# Shaping an antibody against a clostridial DUF3006 protein

The target is a small protein of the DUF3006 family from Clostridia, and the sequence used here may be just one domain of it.

Target sequence: MKIVVGEVMENVIVCESDRETLRLPRELFPRRVFPGDAADYEDGKVTMWDEEQQVEEEQVAMLFKMLM

The binder is an antibody Fv, with residues numbered sequentially along each of its heavy and light chains.

Starting design: VH: EVKLVESGGGLVKPGGSLKLSCAASGFPIALSMISWVRQTADKRLEWVASIKLGGYKYYSGSVKGRFTISRDIARNILYLQMSSLRSEDTAMYYCARENSKTKSLDHWGQGTLVTVSS VL: DVVVTQTPLSLPVSLGDQASISCRSSEVFLDGNEEIYLEWYLQKPGQSPKLLIYKASNRFPGVPDRFSGSGSGTDFTLKISRVEAEDLGVYYCFDSVHLPFKFGGGTKLEIK

Structure prediction before any mutation:
């Protein structure tokens, strides 16, 4: 499922999904991770979205703002 | 060739507003984390704000709520809207690009001077 | 917030001397096998800062091999094996992993 990083703490990363707030172990994430980063969370593993996936989501969000 | 050029600095009274620009060339700003860094007269450097690929924004505590970082992707320009300016905001303001491989500030502009004085 | 402390604030040298600049952080940068996101910058008089060292110990392309970075945990060092006139200026370390990001207070390398 998709998650978005919210708060980066020493041992815990607080993430948001479309259904719930998750508190995940810090070690599942790369060392350099910031609020707003998107990832997939499956089977206890976190896979960060690459730069292309993050840019594509921003472009879609920008298009929706222009249409509104 | 990567190039960053700041503009929009000047003299402003306390409580005033000012908008800085950083014109980027040689790379698309949408694909980089780009930051504002300021230098006061005592030569201290302070990180001010960053905007990340994906559009997420980060602020230092000293400017949060008063400054807004933004960008115009089509024109390849980074902005810093400054409001409620204080004398301690007096500094040379640089924009700087993060290298995507090294994750470090590999290109800096020449800076634009902001003076907040009565 | 992270506190990043550089020492000394001023480092007077003669040309050809060794120089050593210390950077200490209030937060741990790494545990064992993790990359260390600590950088060193040099600002020469009248210029913008320039990247010297990234990830604690890697020289940026074009930086002379007389510059070396080292350290781990909370303590980091920049060494210059033989100071040349072009090395004079202010050196800054930078924490690029802990938000809010912090520069050290700077170390002025100057002729004695």
């Amino acid at each position: 499922m998709k998650i978005v990083v919210g708060e980066v703490m020493e041992n815990v990363i607080v993430c948001e999904s479309d259904r719930e707030t998750l508190r995940l172990p810090r070690e599942l994430f790369p060392r350099r991770v910031f609020p707003g980063d998107a990832a997939d969370y499956e089977d206890g593993k976190v896979t960060m979205w690459d730069e292309e996936q993050q840019v594509e989501e921003e472009q879609v969000a920008m298009l929706f703002k222009m249409l509104m | 060739e990567v190039k960053l050029v700041e503009s929009g600095g000047g003299l402003v009274k306390p409580g005033g507003s000012l908008k800085l620009s950083c014109a980027a060339s040689g790379f698309p700003i949408a694909l980089s984390m780009i930051s504002w860094v300021r230098q006061t007269a005592d030569k201290r450097l302070e990180w001010v704000a960053s905007i990340k690929l994906g559009g997420y924004k980060y602020y230092s505590g000293s400017v949060k709520g008063r400054f807004t970082i933004s960008r115009d992707i089509a024109r390849n320009i980074l902005y810093l809207q400054m409001s409620s300016l204080r004398s301690e905001d007096t500094a040379m303001y640089y924009c700087a690009r993060e290298n995507s491989k090294t994750k470090s500030l590999d290109h800096w502009g020449q800076g634009t001077l902001v003076t907040v004085s009565s | 917030d992270v506190v990043v402390t550089q020492t000394p604030l001023s480092l007077p040298v003669s040309l050809g001397d060794q120089a050593s600049i210390s950077c200490r952080s209030s937060e741990v940068f790494l545990d064992g096998n993790e990359e260390i996101y600590l950088e060193w910058y040099l600002q020469k008089p009248g210029q913008s800062p320039k990247l010297l060292i990234y990830k604690a110990s890697n020289r940026f392309p074009g930086v002379p091999d007389r510059f070396s970075g080292s350290g781990s945990g909370t303590d980091f060092t920049l060494k210059i094996s033989r100071v040349e006139a072009e090395d004079l200026g202010v050196y800054y370390c930078f924490d690029s992993v802990h938000l809010p990001f912090k520069f050290g207070g700077g170390t002025k390398l100057e002729i004695k």

The site on the target combines loop residues P30, R31, R32, F34 and P35, strand residues V4, G36 and D37, and helical residues R26, E51, Q54, V55, E58, Q59 and M62. It offers both charges and hydrophobic surface.

All structures and binding effects here come from computation, not experiment. Each variant is compared with the parent, the best design up to that point. The starting design has no reliably predicted position on the target, so its contacts are unknown.

Variant 1. Light Y37->W puts a larger aromatic ring in CDR-L1. The result scores about level with the parent, which stays. The antibody's placement remains uncertain, leaving no contacts to interpret.

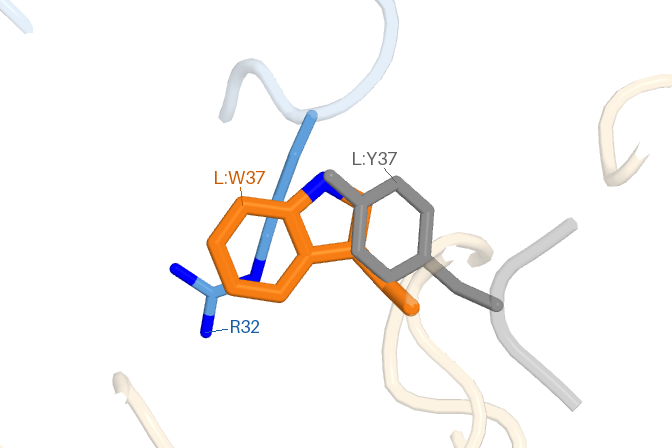
Light Y37->W near target R32, with the old side chain in gray, the new one in orange and the target in blue. In every panel, a dashed line is a polar contact in that particular model; a bond that most other predictions lack is treated as absent in the text.

Variant 2. Heavy K52->R in CDR-H2 comes with light L99->W in CDR-L3. The pair scores below the parent. Both side chains grow, but without a dependable model of the complex, the loss cannot be traced to either.

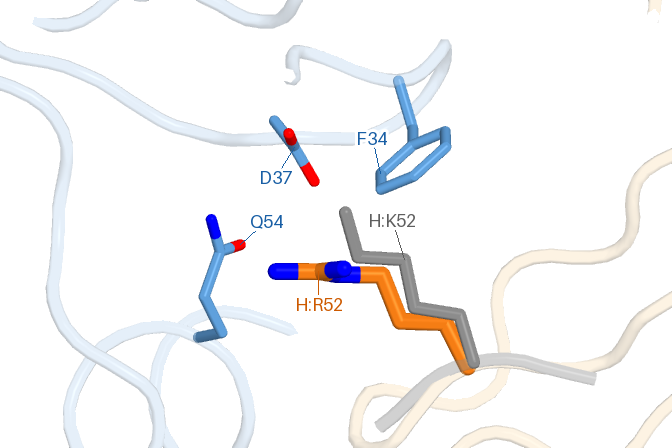
Heavy K52->R with target F34, D37 and Q54.

Variant 3. Heavy G54->A and Y56->S alter CDR-H2, while light L30->I and F101->T alter CDR-L1 and CDR-L3. This combination falls below the parent. Giving up aromatic rings may cost useful surface, though the binding position is still unresolved and no change is tested alone.

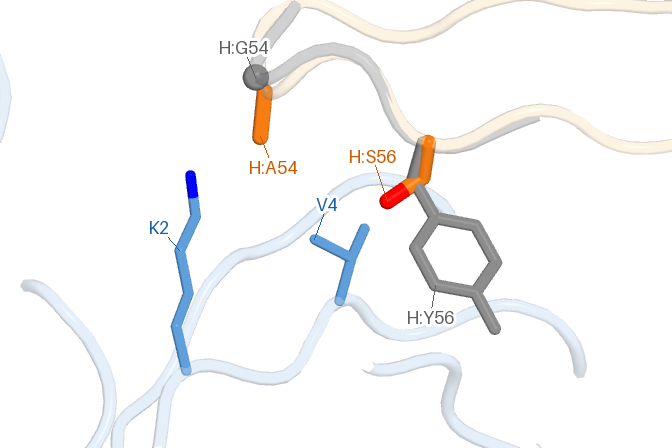
Heavy Y56->S and G54->A with target K2 and V4, the old binder overlaid on the new pose.

Variant 4. Heavy K52->H and light Y37->N put shorter polar side chains in CDR-H2 and CDR-L1. The score is essentially unchanged, and neither is kept. With the complex still poorly defined, this says little about either position.

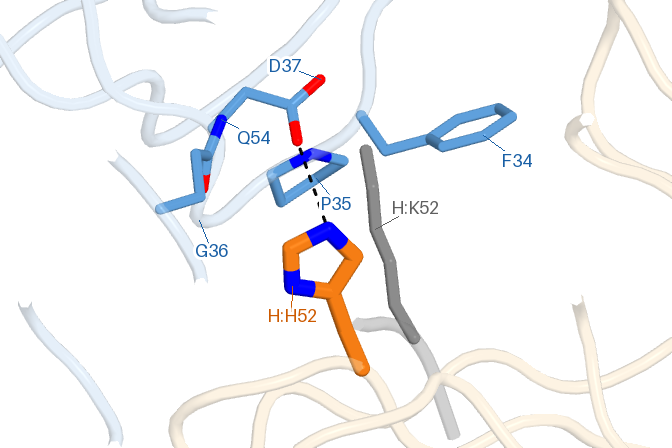
Heavy K52->H beside target F34, P35, G36, D37 and Q54.

Variant 5. Heavy Y56->R trades an aromatic ring in CDR-H2 for a positive charge. It ties with the parent and is set aside. Again, no trustworthy arrangement on the target emerges.

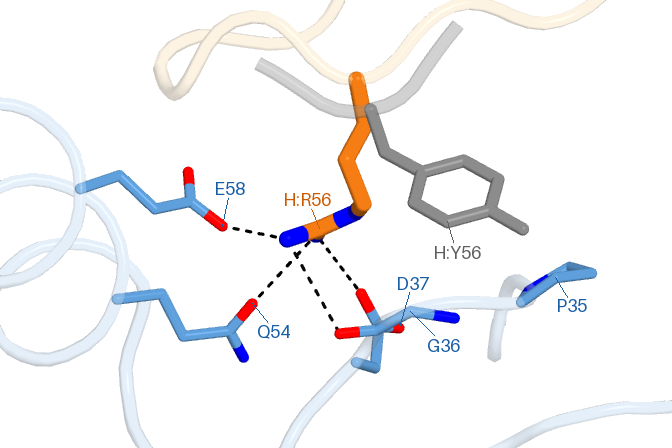
Heavy Y56->R with target P35, G36, D37, Q54 and E58.

Variant 6. Light V97->T replaces a methyl group with a hydroxyl in CDR-L3. It scores above the parent and is carried forward. The antibody now has a credible predicted position, with light T97 against target R31. Threonine keeps valine's branched shape and may better suit the polar surroundings of an arginine, though that contact hardly explains the whole shift.

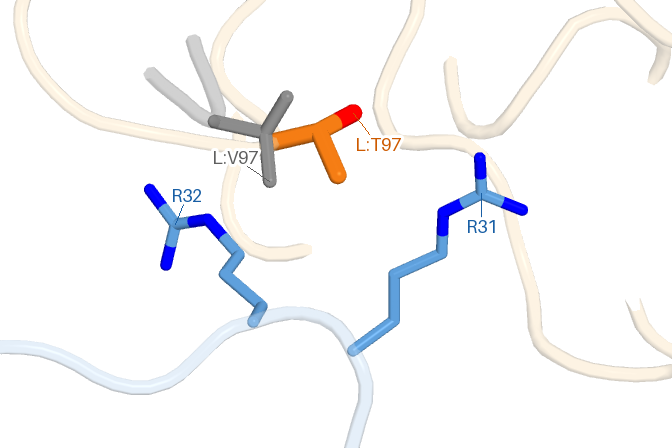
Light V97->T beside target R31 and R32.

Variant 7. Heavy S100->R changes a CDR-H3 serine that grazes target E51, and light L99->F changes a leucine resting on target F34. Together they score below the parent. The placement becomes uncertain again. Either larger side chain could crowd the interface, and light 99 has now been enlarged in two unsuccessful pairs, but never alone.

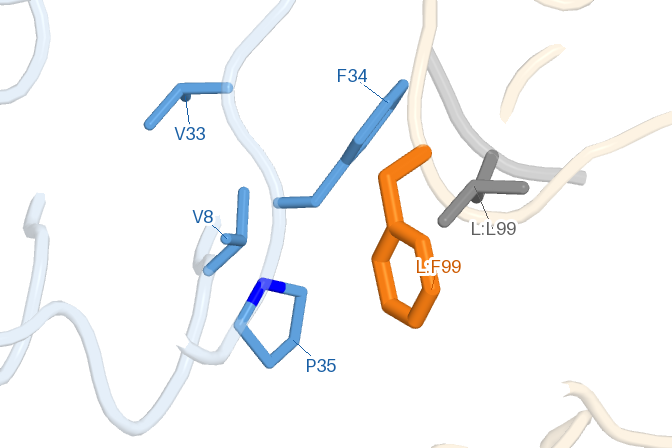
Light L99->F among target V8, V33, F34 and P35.

Variant 8. Heavy K52->R is tried by itself, at a lysine that forms a salt bridge with target D37. The variant lands below the parent, and its binding position is no longer clear. The charge is preserved, so arginine's bulkier tip may fit poorly in this particular parent.

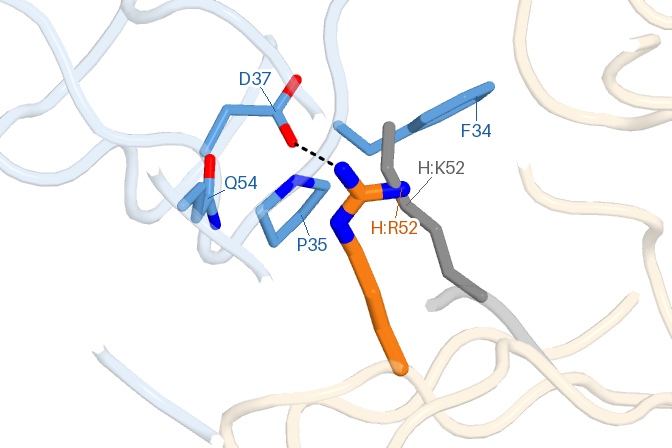
Heavy K52->R with target F34, P35, D37 and Q54.

Variant 9. Heavy K52->L replaces the partner of target D37, and heavy L53->K replaces a leucine lying against target E51 and V55. Light F29->L alters a contact with target E10, and light S96->Y changes a residue whose backbone hydrogen-bonds to target R32. The set scores below the parent and cannot be placed reliably. Losing the salt bridge is a plausible cause, but the other changes may contribute.

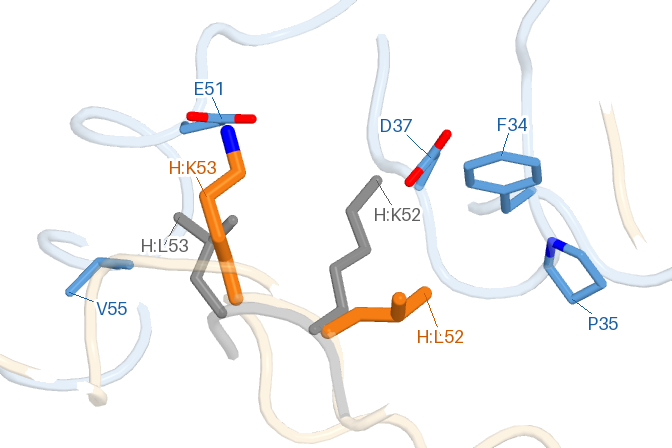
Heavy L53->K and K52->L with target F34, P35, D37, E51 and V55, the variant overlaid on the parent's pose.

Variant 10. Light Y37->W returns, now at a tyrosine known to lie against target R32 in the model. This time it scores above the parent and is kept. Tryptophan holds the same contact, and its broader ring probably gives the arginine more surface to rest on. Heavy A30 also gains contact with target M62, and heavy L31 and L53 with target E58, while light H98 loses a hydrogen bond to target R26. A change that is neutral in a poorly placed antibody can evidently matter once it settles.

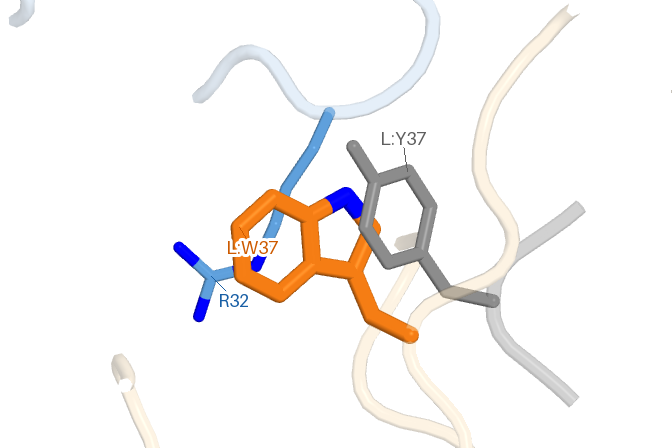
Light Y37->W next to target R32.

Variant 11. Heavy K52->R, at the salt bridge to target D37, is paired with light H98->Y in CDR-L3, where histidine touches target R31 and hydrogen-bonds to its backbone. The pair comes out above the parent, and both changes stay. Heavy R52 keeps the bridge and adds a hydrogen bond to target Q54. Light Y98 contacts and hydrogen-bonds to target R31, and light E34 gains a bond to the R31 backbone, while heavy G54 loses its backbone bond to target E58. Since this arginine hurts in variant 8, the gain may come from the tyrosine or depend on the altered surroundings.

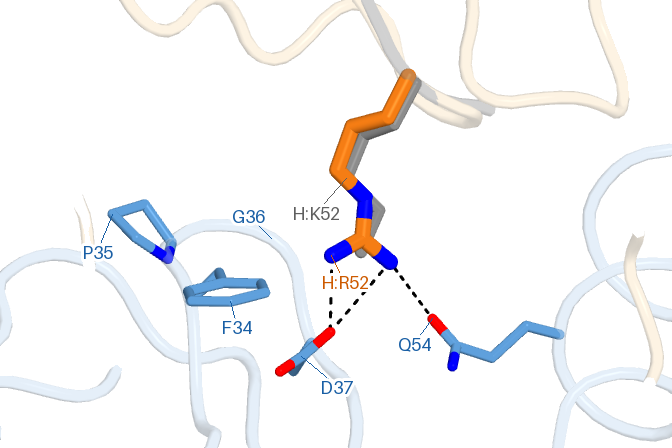
Heavy K52->R alongside target F34, P35, G36, D37 and Q54.

Variant 12. Heavy R52->L replaces the arginine bonded to target D37 and Q54, and light F101->M replaces a ring touching target F34. The score drops far below the parent's. Heavy L52 reaches F34 but cannot make the polar bonds, and light M101 has no lasting contact. Heavy Y58 loses its hold on target F34 and P35, and heavy K103 ends up near the like-charged target R32. The damage seems to spread across the interface, though the two changes cannot be separated.

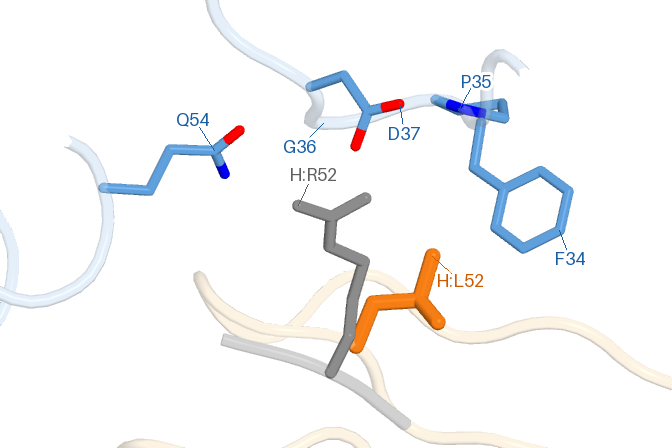
Heavy R52->L with target F34, P35, G36, D37 and Q54.

Variant 13. Light E35->D shortens an acidic CDR-L1 residue that makes no consistent contact with the target. It scores above the parent and is retained. The aspartate makes none either, so the contacts do not explain the gain.

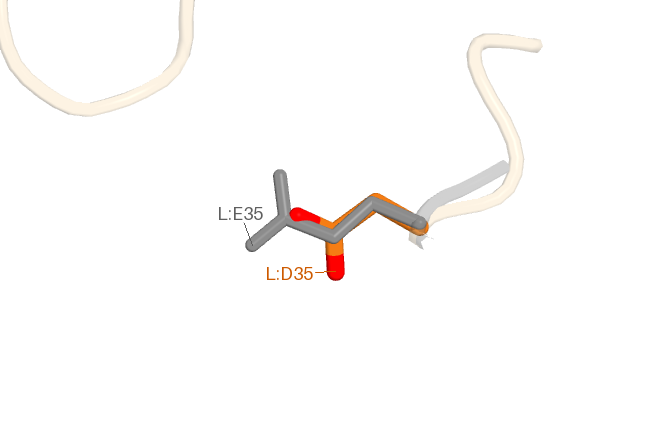
Light E35->D, with no target residue close enough to draw.

Variant 14. Heavy M33->W changes a CDR-H1 residue with no regular target contact, and heavy L53->F changes one lying along target Q54, V55 and E58. Heavy E98->S replaces a CDR-H3 glutamate salt-bridged to target R32, and light F29->Y alters a ring that brushes target R31. The combination scores above the parent, and all four are kept. Heavy W33 now reaches target F34, and heavy F53 covers target E51, Q54 and V55. Heavy S98 sits clear of the target, while light Y29 still only brushes R31. Added aromatic packing may outweigh the lost salt bridge, but no single change can take the credit.

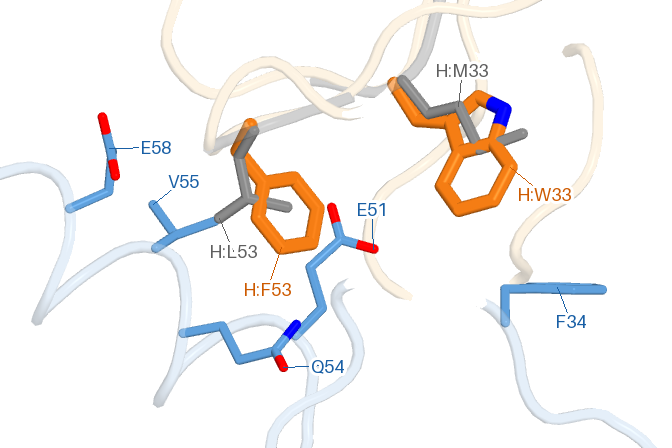
Heavy L53->F and M33->W with target F34, E51, Q54, V55 and E58.

Variant 15. Heavy K101->I removes a charge from a CDR-H3 position that does not consistently reach the target. The score holds about even, so the parent stays. Isoleucine finds no partner either. Light V28 and T97 pick up contacts with target R31, without evident benefit.

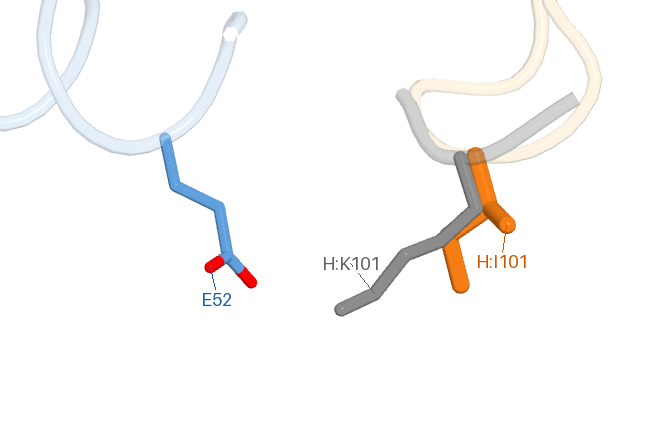
Heavy K101->I near target E52.

Variant 16. Light Y98->R swaps the ring resting on target R31 for a positive side chain. This one scores on a par with the parent and is not adopted. The arginine sits near target R26, a like charge, while light T97 gains contact with R31. That may offset the loss, or this position may simply be tolerant.

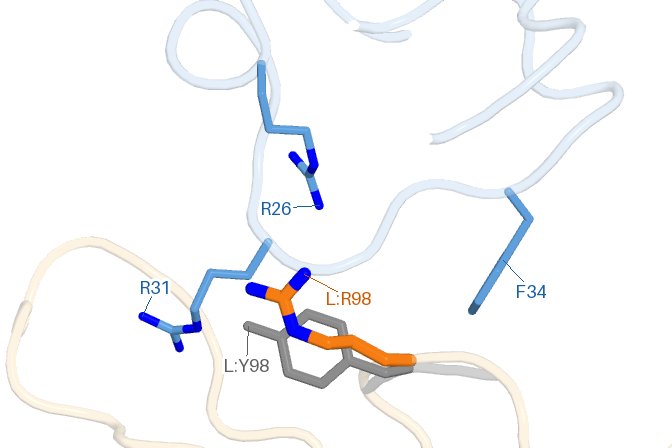
Light Y98->R with target R26, R31 and F34.

Variant 17. Heavy R52->N puts a shorter, neutral residue at the salt bridge to target D37. It scores far below the parent. Asparagine makes no sustained target contact, and heavy L31 loses target E58, although light T97 gains target R31. As a lone change, this is the clearest sign that the established interface relies on a long, positive side chain here.

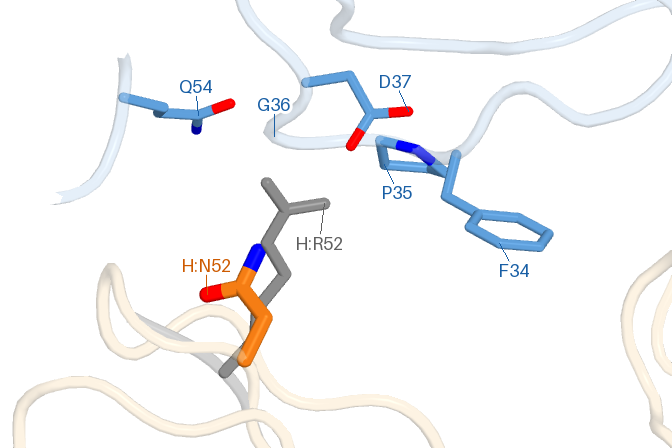
Heavy R52->N with target F34, P35, G36, D37 and Q54.

Variant 18. Heavy K101->L changes the CDR-H3 lysine that lacks a regular target partner. The score barely moves, and the parent stands. Like isoleucine, leucine stays off the target, suggesting that this position contributes little.

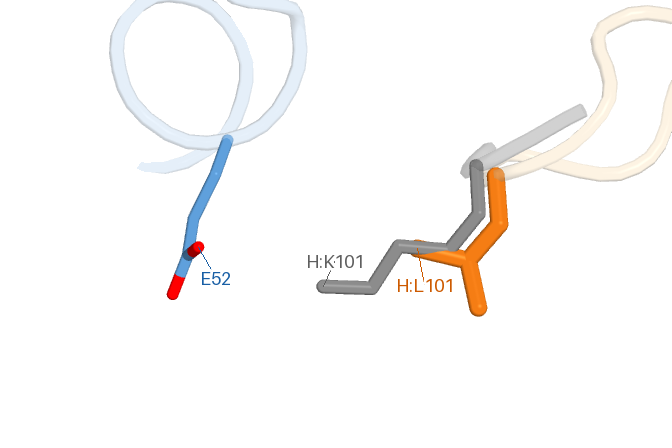
Heavy K101->L near target E52.

The best design overall is variant 14, which scores far above the start and has a confidently predicted interface. It carries heavy M33->W, K52->R, L53->F and E98->S, plus light F29->Y, E35->D, Y37->W, V97->T and H98->Y.

Final design: VH: EVKLVESGGGLVKPGGSLKLSCAASGFPIALSWISWVRQTADKRLEWVASIRFGGYKYYSGSVKGRFTISRDIARNILYLQMSSLRSEDTAMYYCARSNSKTKSLDHWGQGTLVTVSS VL: DVVVTQTPLSLPVSLGDQASISCRSSEVYLDGNEDIWLEWYLQKPGQSPKLLIYKASNRFPGVPDRFSGSGSGTDFTLKISRVEAEDLGVYYCFDSTYLPFKFGGGTKLEIK

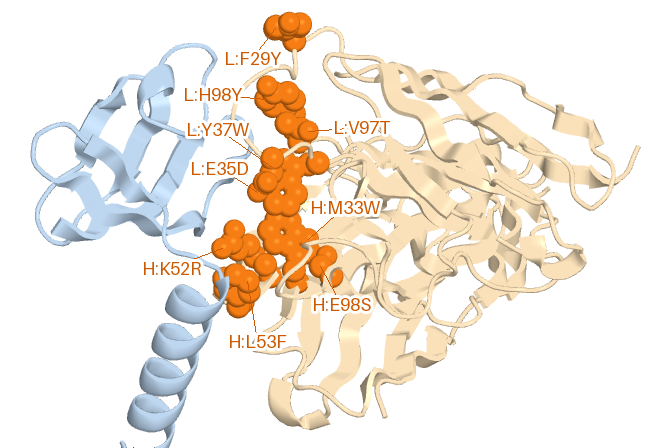
The final complex, with the target in pale blue, the binder in pale orange and side chains that differ from the start as orange spheres.

For this target, the predictions favor a long, positive side chain at heavy 52 to pair with target D37, and a cluster of aromatic and hydrophobic residues around target F34: heavy W33 and Y58, and light L99 and F101. Heavy Y56 and Y58 extend that cover over target P35. Along the target's helical surface from E51 to M62, heavy A30, L31 and F53 supply nonpolar packing, while heavy K103 forms a salt bridge with E51.

At the target's arginine loop, the models favor a broad ring at light 37 against R32 and threonine at light 97 near R31. Light E34 and the backbone of light S96 provide hydrogen bonds to that loop, while light 98 and heavy 101 appear more forgiving.

The main thing to avoid is a neutral residue at heavy 52 once its salt bridge is established. On weaker evidence from combined changes, the predictions also discourage enlarging light L99 or removing the ring of light F101.